# Side-chain requirements of a minibinder for N-glycosylase/DNA lyase

The site on N-glycosylase/DNA lyase poses a problem of mixed chemistry: leucine, isoleucine and phenylalanine side chains lie among lysines and exposed backbone groups. A binder has to cover nonpolar surface without stranding polar groups away from water. All structures and binding outcomes described here were computed rather than measured.

Target sequence: MRELKGVRFKKNKAKYIIEARKTFTRENEIRIKSVISSFSDSKKAREWLVKNVKGMGYKEASHFLRNIGFGEDLAILDRHILKNLRLLGVIEDIPKTLTKKRYMEIENKMRKFSRKIGIPLSHLDLLFWSKETGEIFK

Starting binder, 91 residues: QDELFRKLFIEAFIILYEQAKENYDKGDLSGIDEDKFAKIAKEILKKYGVDDPKVIKQFLRLVAILAVAIKNFRKFKPVLQSVYNFVKKEQ

This is the structural model for those sequences.
Amino acid sequence: MRELKGVRFKKNKAKYIIEARKTFTRENEIRIKSVISSFSDSKKAREWLVKNVKGMGYKEASHFLRNIGFGEDLAILDRHILKNLRLLGVIEDIPKTLTKKRYMEIENKMRKFSRKIGIPLSHLDLLFWSKETGEIFK
Amino acid sequence: QDELFRKLFIEAFIILYEQAKENYDKGDLSGIDEDKFAKIAKEILKKYGVDDPKVIKQFLRLVAILAVAIKNFRKFKPVLQSVYNFVKKEQ
């Protein structure tokens, strides 16, 4: 097994990274892309990923679909995005646990806000990311 | 009401982007100061006669988020340009 360069993990984190790599092996990626191509609805494709790919949560599945051009209307709800949504009053609180129900509710609120300001959800995501990156690297 | 908020955002973004791009093209690294962001936002609110405190608060917070990216225009130019092109095309 090839060691992950530039990263030294605690035992538990290394185990999860190895498991994620097994999930995303080349053969699995080809099979997953074949299944994904059968969906016309990116939300349904995401549900399939979460249910059928070990180690795949909603954030990871949304990111995967975004990377292959099928997730432009799916939110990648990391801590930076949640902070900006709270700042804007789109959500009142950042949940301690991001359950399926909570993920869908926040995503819908973010989508409604992106429509309100007139840009796609993916563009709003990029603007939020640039704010957090700017603060971190000042 | 959604149409109004969209106009507020689009106008703020275009003004800030174009000022930042002009400064960038001239090699001016001073950027746009914090008082100018607030002044532009207040002028836009006045132009459209916005009095609802909830709308004002949300808009000012949105402009504050934009200000961070705009102040770092050199670093975030590809993102800002992508948004600018989208906004101009949809007008």

The binder met the target through its helices 1 and 3. Each variant was built on, and compared with, the best design so far.

## 1. F5→Q

In the F5→Q variant, the binder was predicted to bind far more loosely. F5, in helix 1, had rested against target F113, K116 and I117. The variant could not be placed reliably, plausibly because a polar amide suited this largely nonpolar patch poorly. It was discarded.

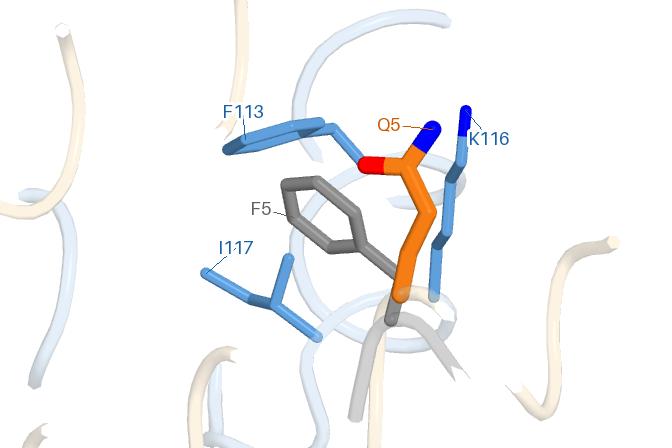
F5→Q near target F113, K116 and I117, with the old side chain in gray, the new one in orange and target residues in blue. Here and below, any dashes link polar atoms that lie close in one sampled model; a bond that most other predictions lack is treated as absent in the text.

## 2. L62→M and F86→V

With L62→M and F86→V introduced in helix 3, predicted affinity fell. M62 preserved the leucine's contacts with target L88 and F113, but V86 reached only target P120, where the ring had also covered I119. Binder I65 lost target N84 and L87. Reduced nonpolar coverage may explain the decline, and neither substitution was kept.

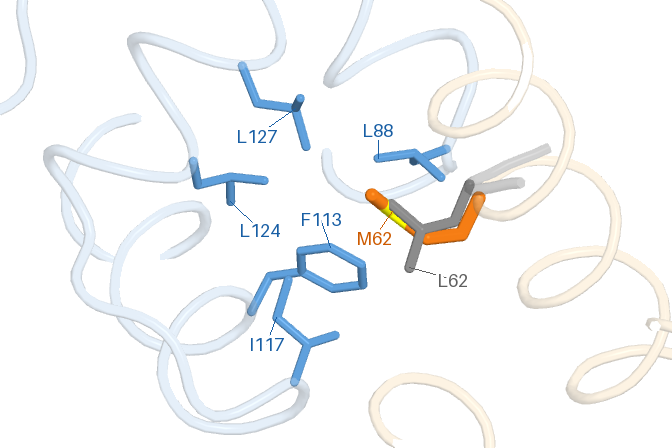
L62→M beside target L88, F113 and I117.

## 3. F5→V and S82→N

Once F5→V and S82→N were in the sequence, expected affinity was far lower. No dependable complex emerged, and the pair was dropped. Valine was nonpolar but perhaps too short to span F5's patch, while asparagine may have disturbed the hydrogen bond from binder S82 to target H123.

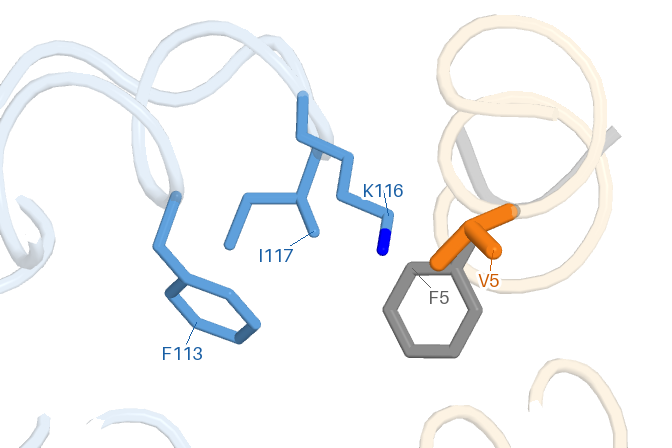
F5→V beside target F113, K116 and I117.

## 4. R61→M and I65→L

The variant carrying R61→M and I65→L was predicted to bind more loosely. In helix 3, R61 had contacted target L87 and hydrogen-bonded to its backbone, while I65 had nestled among target N84, L87, L88, F128 and K131. Both replacements met only L88. Leucine's different branching may have fitted poorly, although the two effects were not separated. Both were rejected.

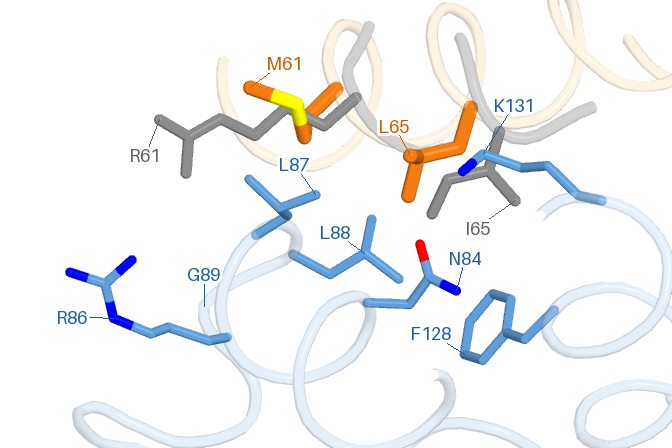
I65→L and R61→M among target N84, L87, L88, F128 and K131.

## 5. I10→L and L62→S

With I10→L and L62→S introduced, modelled affinity fell sharply. I10, in helix 1, had only grazed target I117, whereas L62 had lain against target L88 and F113. The variant had no trustworthy binding geometry and was abandoned. Placing a small hydroxyl against two nonpolar side chains seemed the likelier cause.

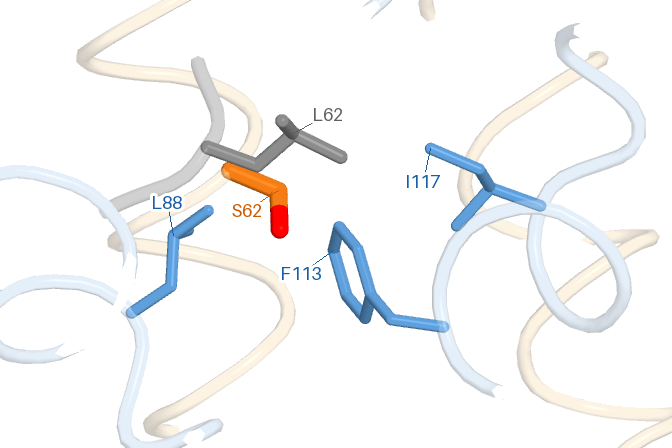
L62→S near target L88, F113 and I117.

## 6. R6→K

Once R6→K was in helix 1, expected affinity was essentially unchanged. Lysine kept the contacts with target I117 and G118, and a hydrogen bond to the target's R115 backbone gave way to one between the backbones of binder K6 and target K116. Either long, basic side chain apparently served. R6 was retained.

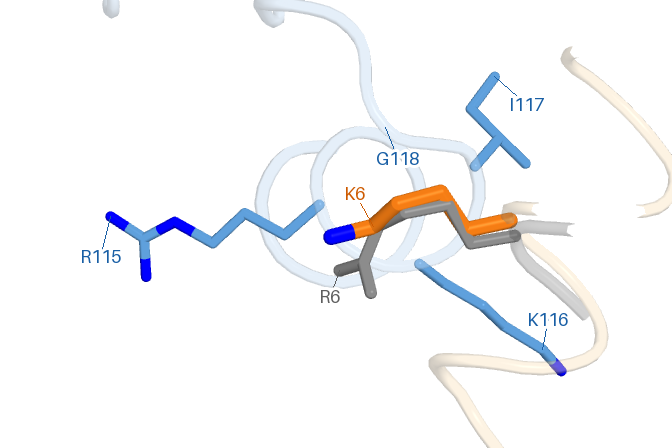
R6→K alongside target R115, K116, I117 and G118.

## 7. V68→D

The V68→D variant was predicted to bind about as before. Both residues touched target K131 from helix 3, but the opposite charge brought no net gain, perhaps because water screened it. Elsewhere, small gains accompanied the loss of the bond from binder S82 to target H123 and the contact from binder L62 to target F113. V68 stayed.

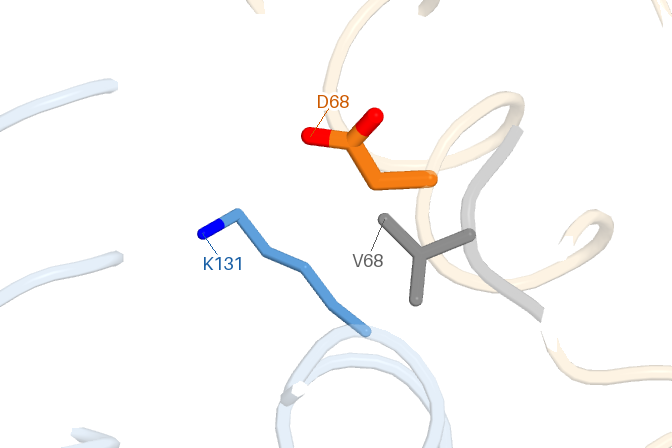
V68→D next to target K131.

## 8. K75→L

With K75→L introduced, computed affinity fell. The lysine, in helix 3, had just brushed target T133, while leucine settled against target G134. The contacts did not explain the decline, and K75 remained.

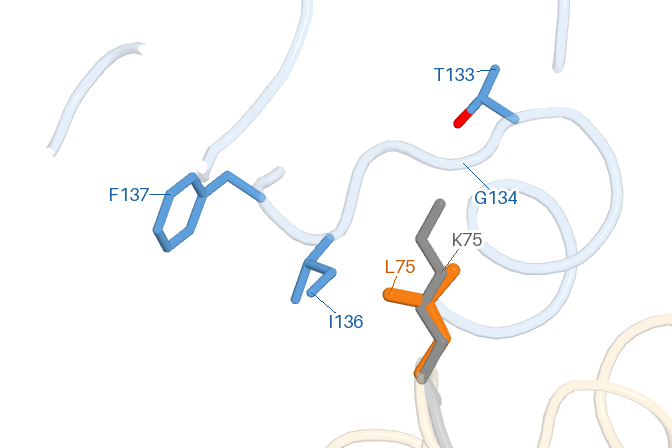
K75→L near target T133, G134, I136 and F137.

## 9. D2→V and F5→Y

Once D2→V and F5→Y were in helix 1, expected affinity was far lower. Position 2 stayed in marginal contact with target K116. Y5 kept target K116 and I117 but lost F113, suggesting that its hydroxyl was poorly accommodated. Binder I65 also lost target N84 and L87, while binder K75 and V79 gained contacts. The variant was discarded.

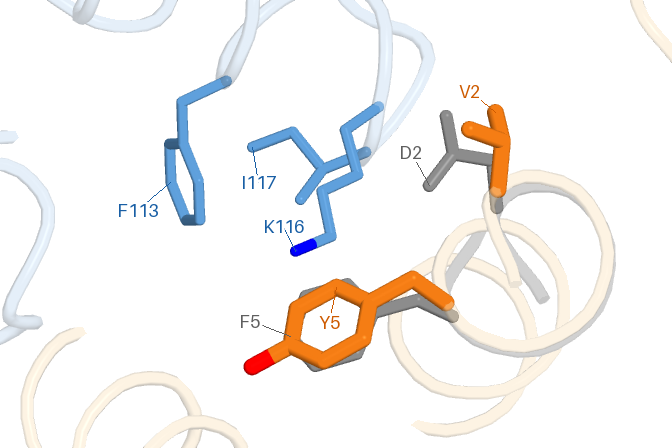
F5→Y and D2→V near target F113, K116 and I117.

## 10. F9→L and A69→L

The variant with F9→L and A69→L was predicted to bind far more loosely. F9, in helix 1, had covered target I117 and I119, and A69, in helix 3, had lightly touched target S130. The complex could not be modelled with confidence, and the pair was dropped. Lost ring surface or crowding at position 69 could each have been responsible.

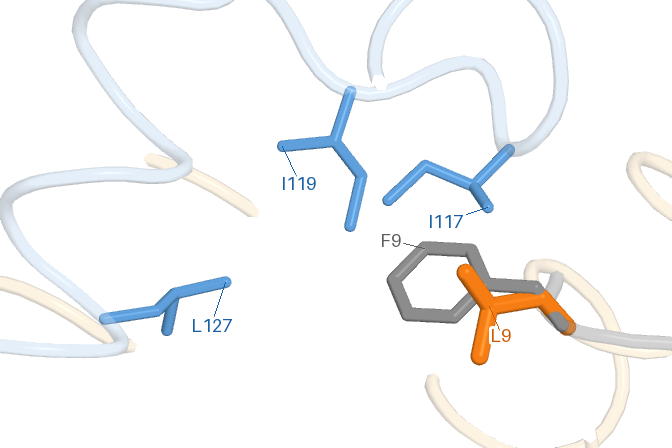
F9→L beside target I117, I119 and L127.

## 11. R6→D and F9→V

With R6→D and F9→V introduced, predicted affinity fell steeply. No reliable arrangement was found, and neither substitution was kept. Aspartate lacked arginine's reach and could not donate a side-chain hydrogen bond to the target's R115 backbone. Valine probably left target I117 and I119 less well covered.

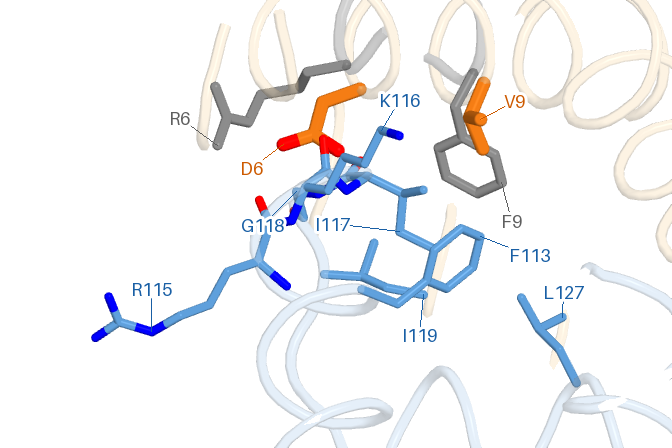
R6→D and F9→V, laid onto the earlier design's pose, near target R115, I117, G118 and I119.

## 12. R61→A and F76→S

Once R61→A and F76→S were in helix 3, expected affinity was higher. A61 gave up the hydrogen bond to target L87 and touched L88 instead. S76 replaced the ring's contacts with target S130 and T133 by a hydrogen bond to the S130 backbone. Binder L66 gained target L127, while binder I65 lost target L87. Smaller side chains may have let the helix seat better, though neither could be credited alone. This variant became the best design so far.

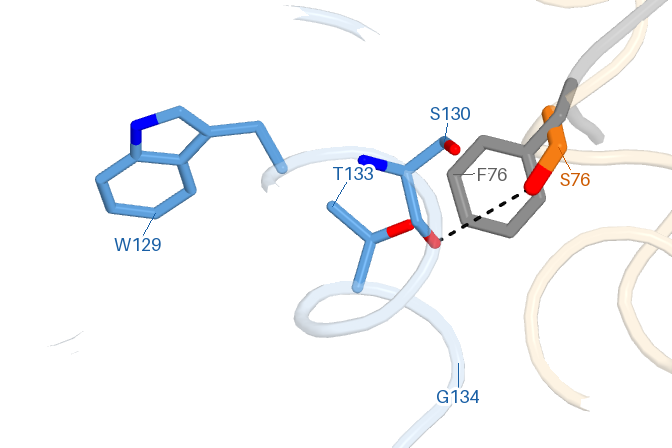
F76→S near target W129, S130, T133 and G134.

## 13. D2→E

The D2→E variant was predicted to bind much as before. D2 by then leaned on target K116, which the longer glutamate only skimmed. With the charge conserved, the exact fit seemed to matter little, and D2 was retained.

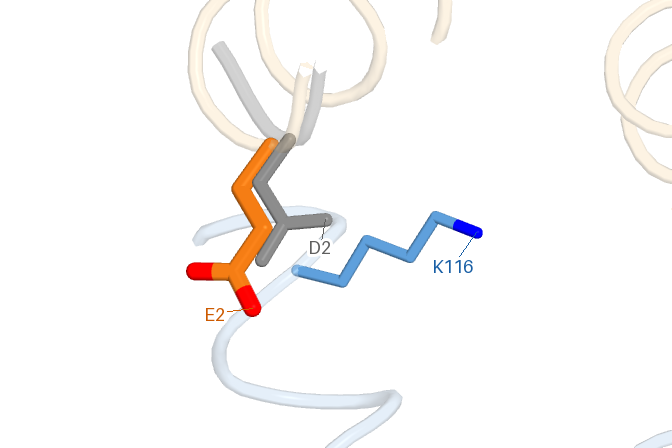
D2→E next to target K116.

## 14. S76→V

With S76→V introduced, predicted affinity rose. Valine gave up the hydrogen bond to the target's S130 backbone and fitted against target S130 and G134. Compact nonpolar contact, where the target's helix gave way to a loop, was apparently worth more than that bond. V76 was carried forward.

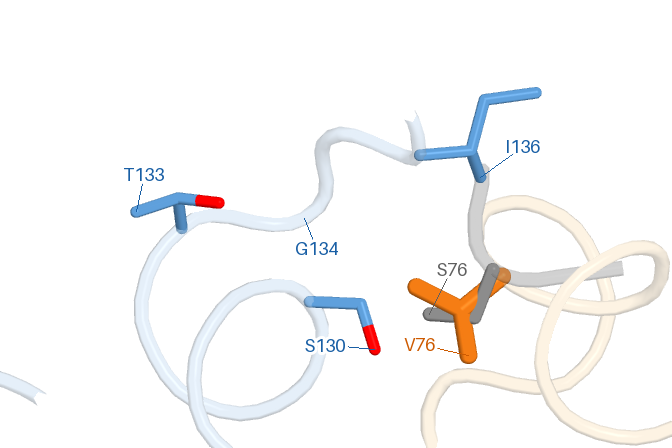
S76→V among target S130, T133, G134 and I136.

## 15. K75→R

Once K75→R was in the sequence, expected affinity was lower. Lysine had grazed target G134 and I136, whereas arginine lay against target T133 and F137, and binder V68 gained target G134. These added contacts offered no explanation for the decline. K75 stayed.

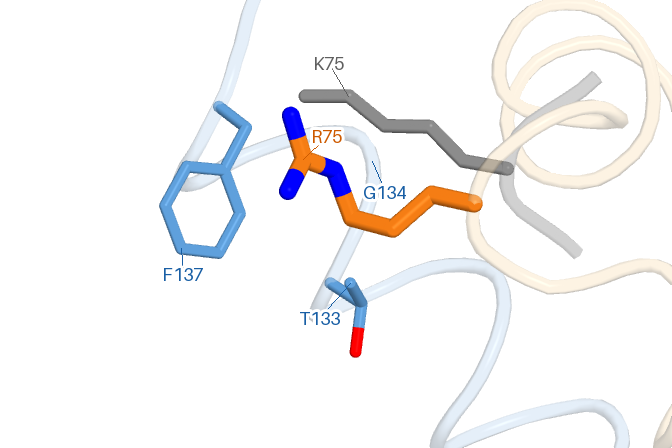
K75→R near target T133, G134 and F137.

## 16. K75→R and F86→R

The variant combining K75→R and F86→R was predicted to bind more loosely. R75 made only glancing contact with target G134. R86 preserved the ring's contacts with target I119 and P120, but binder I65 lost target K131. Since K75→R alone had also been unfavorable, any cost of the charge at position 86 was unresolved. Both were rejected.

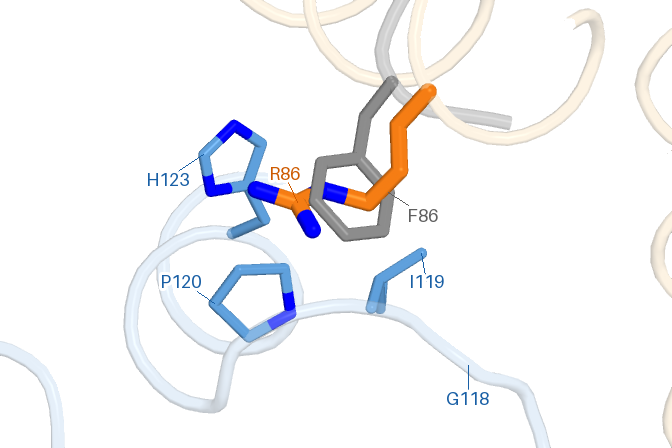
F86→R beside target G118, I119, P120 and H123.

## 17. F5→Q and V79→F

With F5→Q and V79→F introduced, computed affinity dropped sharply. Q5 retained only target K116, losing F113 and I117, and binder Q58 lost its hydrogen bond to that lysine. In helix 3, F79 kept target L126 and I136 and exchanged S130 for H123 and L127. F5→Q had been very costly alone, so the effect of V79→F remained unknown. The pair was discarded.

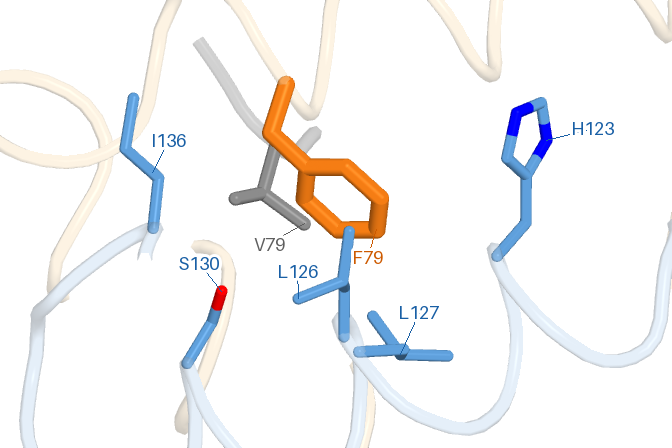
V79→F among target H123, L126, L127, S130 and I136.

## 18. F13→Y and K75→R

Once F13→Y and K75→R were in the sequence, expected affinity was higher. R75 rested on target G134, which lysine had only brushed. Position 13, in helix 1, made no consistent target contact with either ring. Because K75→R alone had been unfavorable in the same background, the gain appeared to depend on Y13, by a route the contacts did not reveal. Both substitutions were kept.

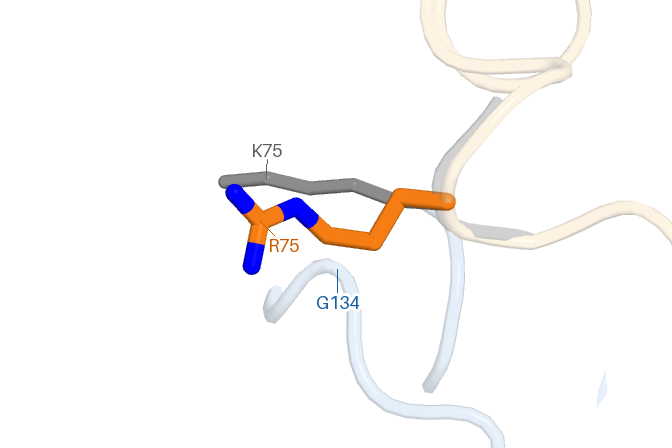
K75→R next to target G134.

## What the predictions favored

Variant 18 was the best design overall. It carried F13→Y, R61→A, K75→R and F76→V, formed a confidently modelled interface, and was predicted to bind far more tightly than the starting design.

Final sequence: QDELFRKLFIEAYIILYEQAKENYDKGDLSGIDEDKFAKIAKEILKKYGVDDPKVIKQFLALVAILAVAIKNFRRVKPVLQSVYNFVKKEQ

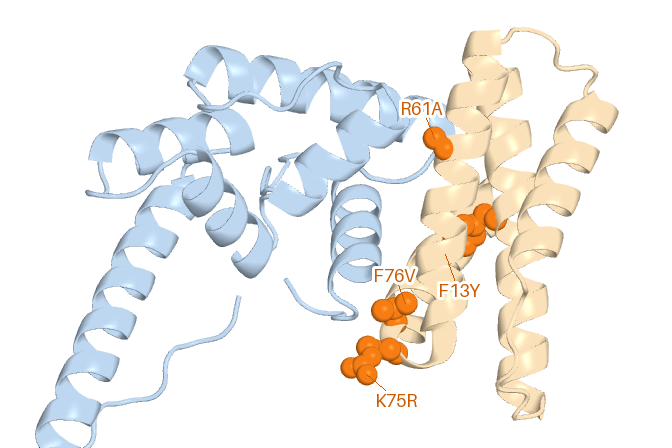
The final complex, with the target in pale blue, the binder in pale orange and side chains that differ from the start as orange spheres.

In helix 1, the predictions favored phenylalanine at position 5, against target F113, K116 and I117, and at position 9, against target I117 and I119. Every variant altering either ring fared far worse, although only F5→Q was tested alone. Position 6 accepted arginine or lysine beside target I117 and G118.

In helix 3, they favored nonpolar L62 and I65 around target L88, and F86 over target P120, on evidence from paired substitutions. Compact valine was preferred to serine at position 76, beside target S130, G134 and I136, and alanine at 61 accompanied a gain. Binder Q58 hydrogen-bonded to target L88 and K116, and binder V83 lay against target I119 and H123, but neither was varied. R75 was favored only together with Y13.

The predictions argued chiefly against shrinking the central nonpolar side chains or making them polar, and also against leucine at position 75. Neither an added charge opposite target K131 nor extra contacts alone ensured higher predicted affinity.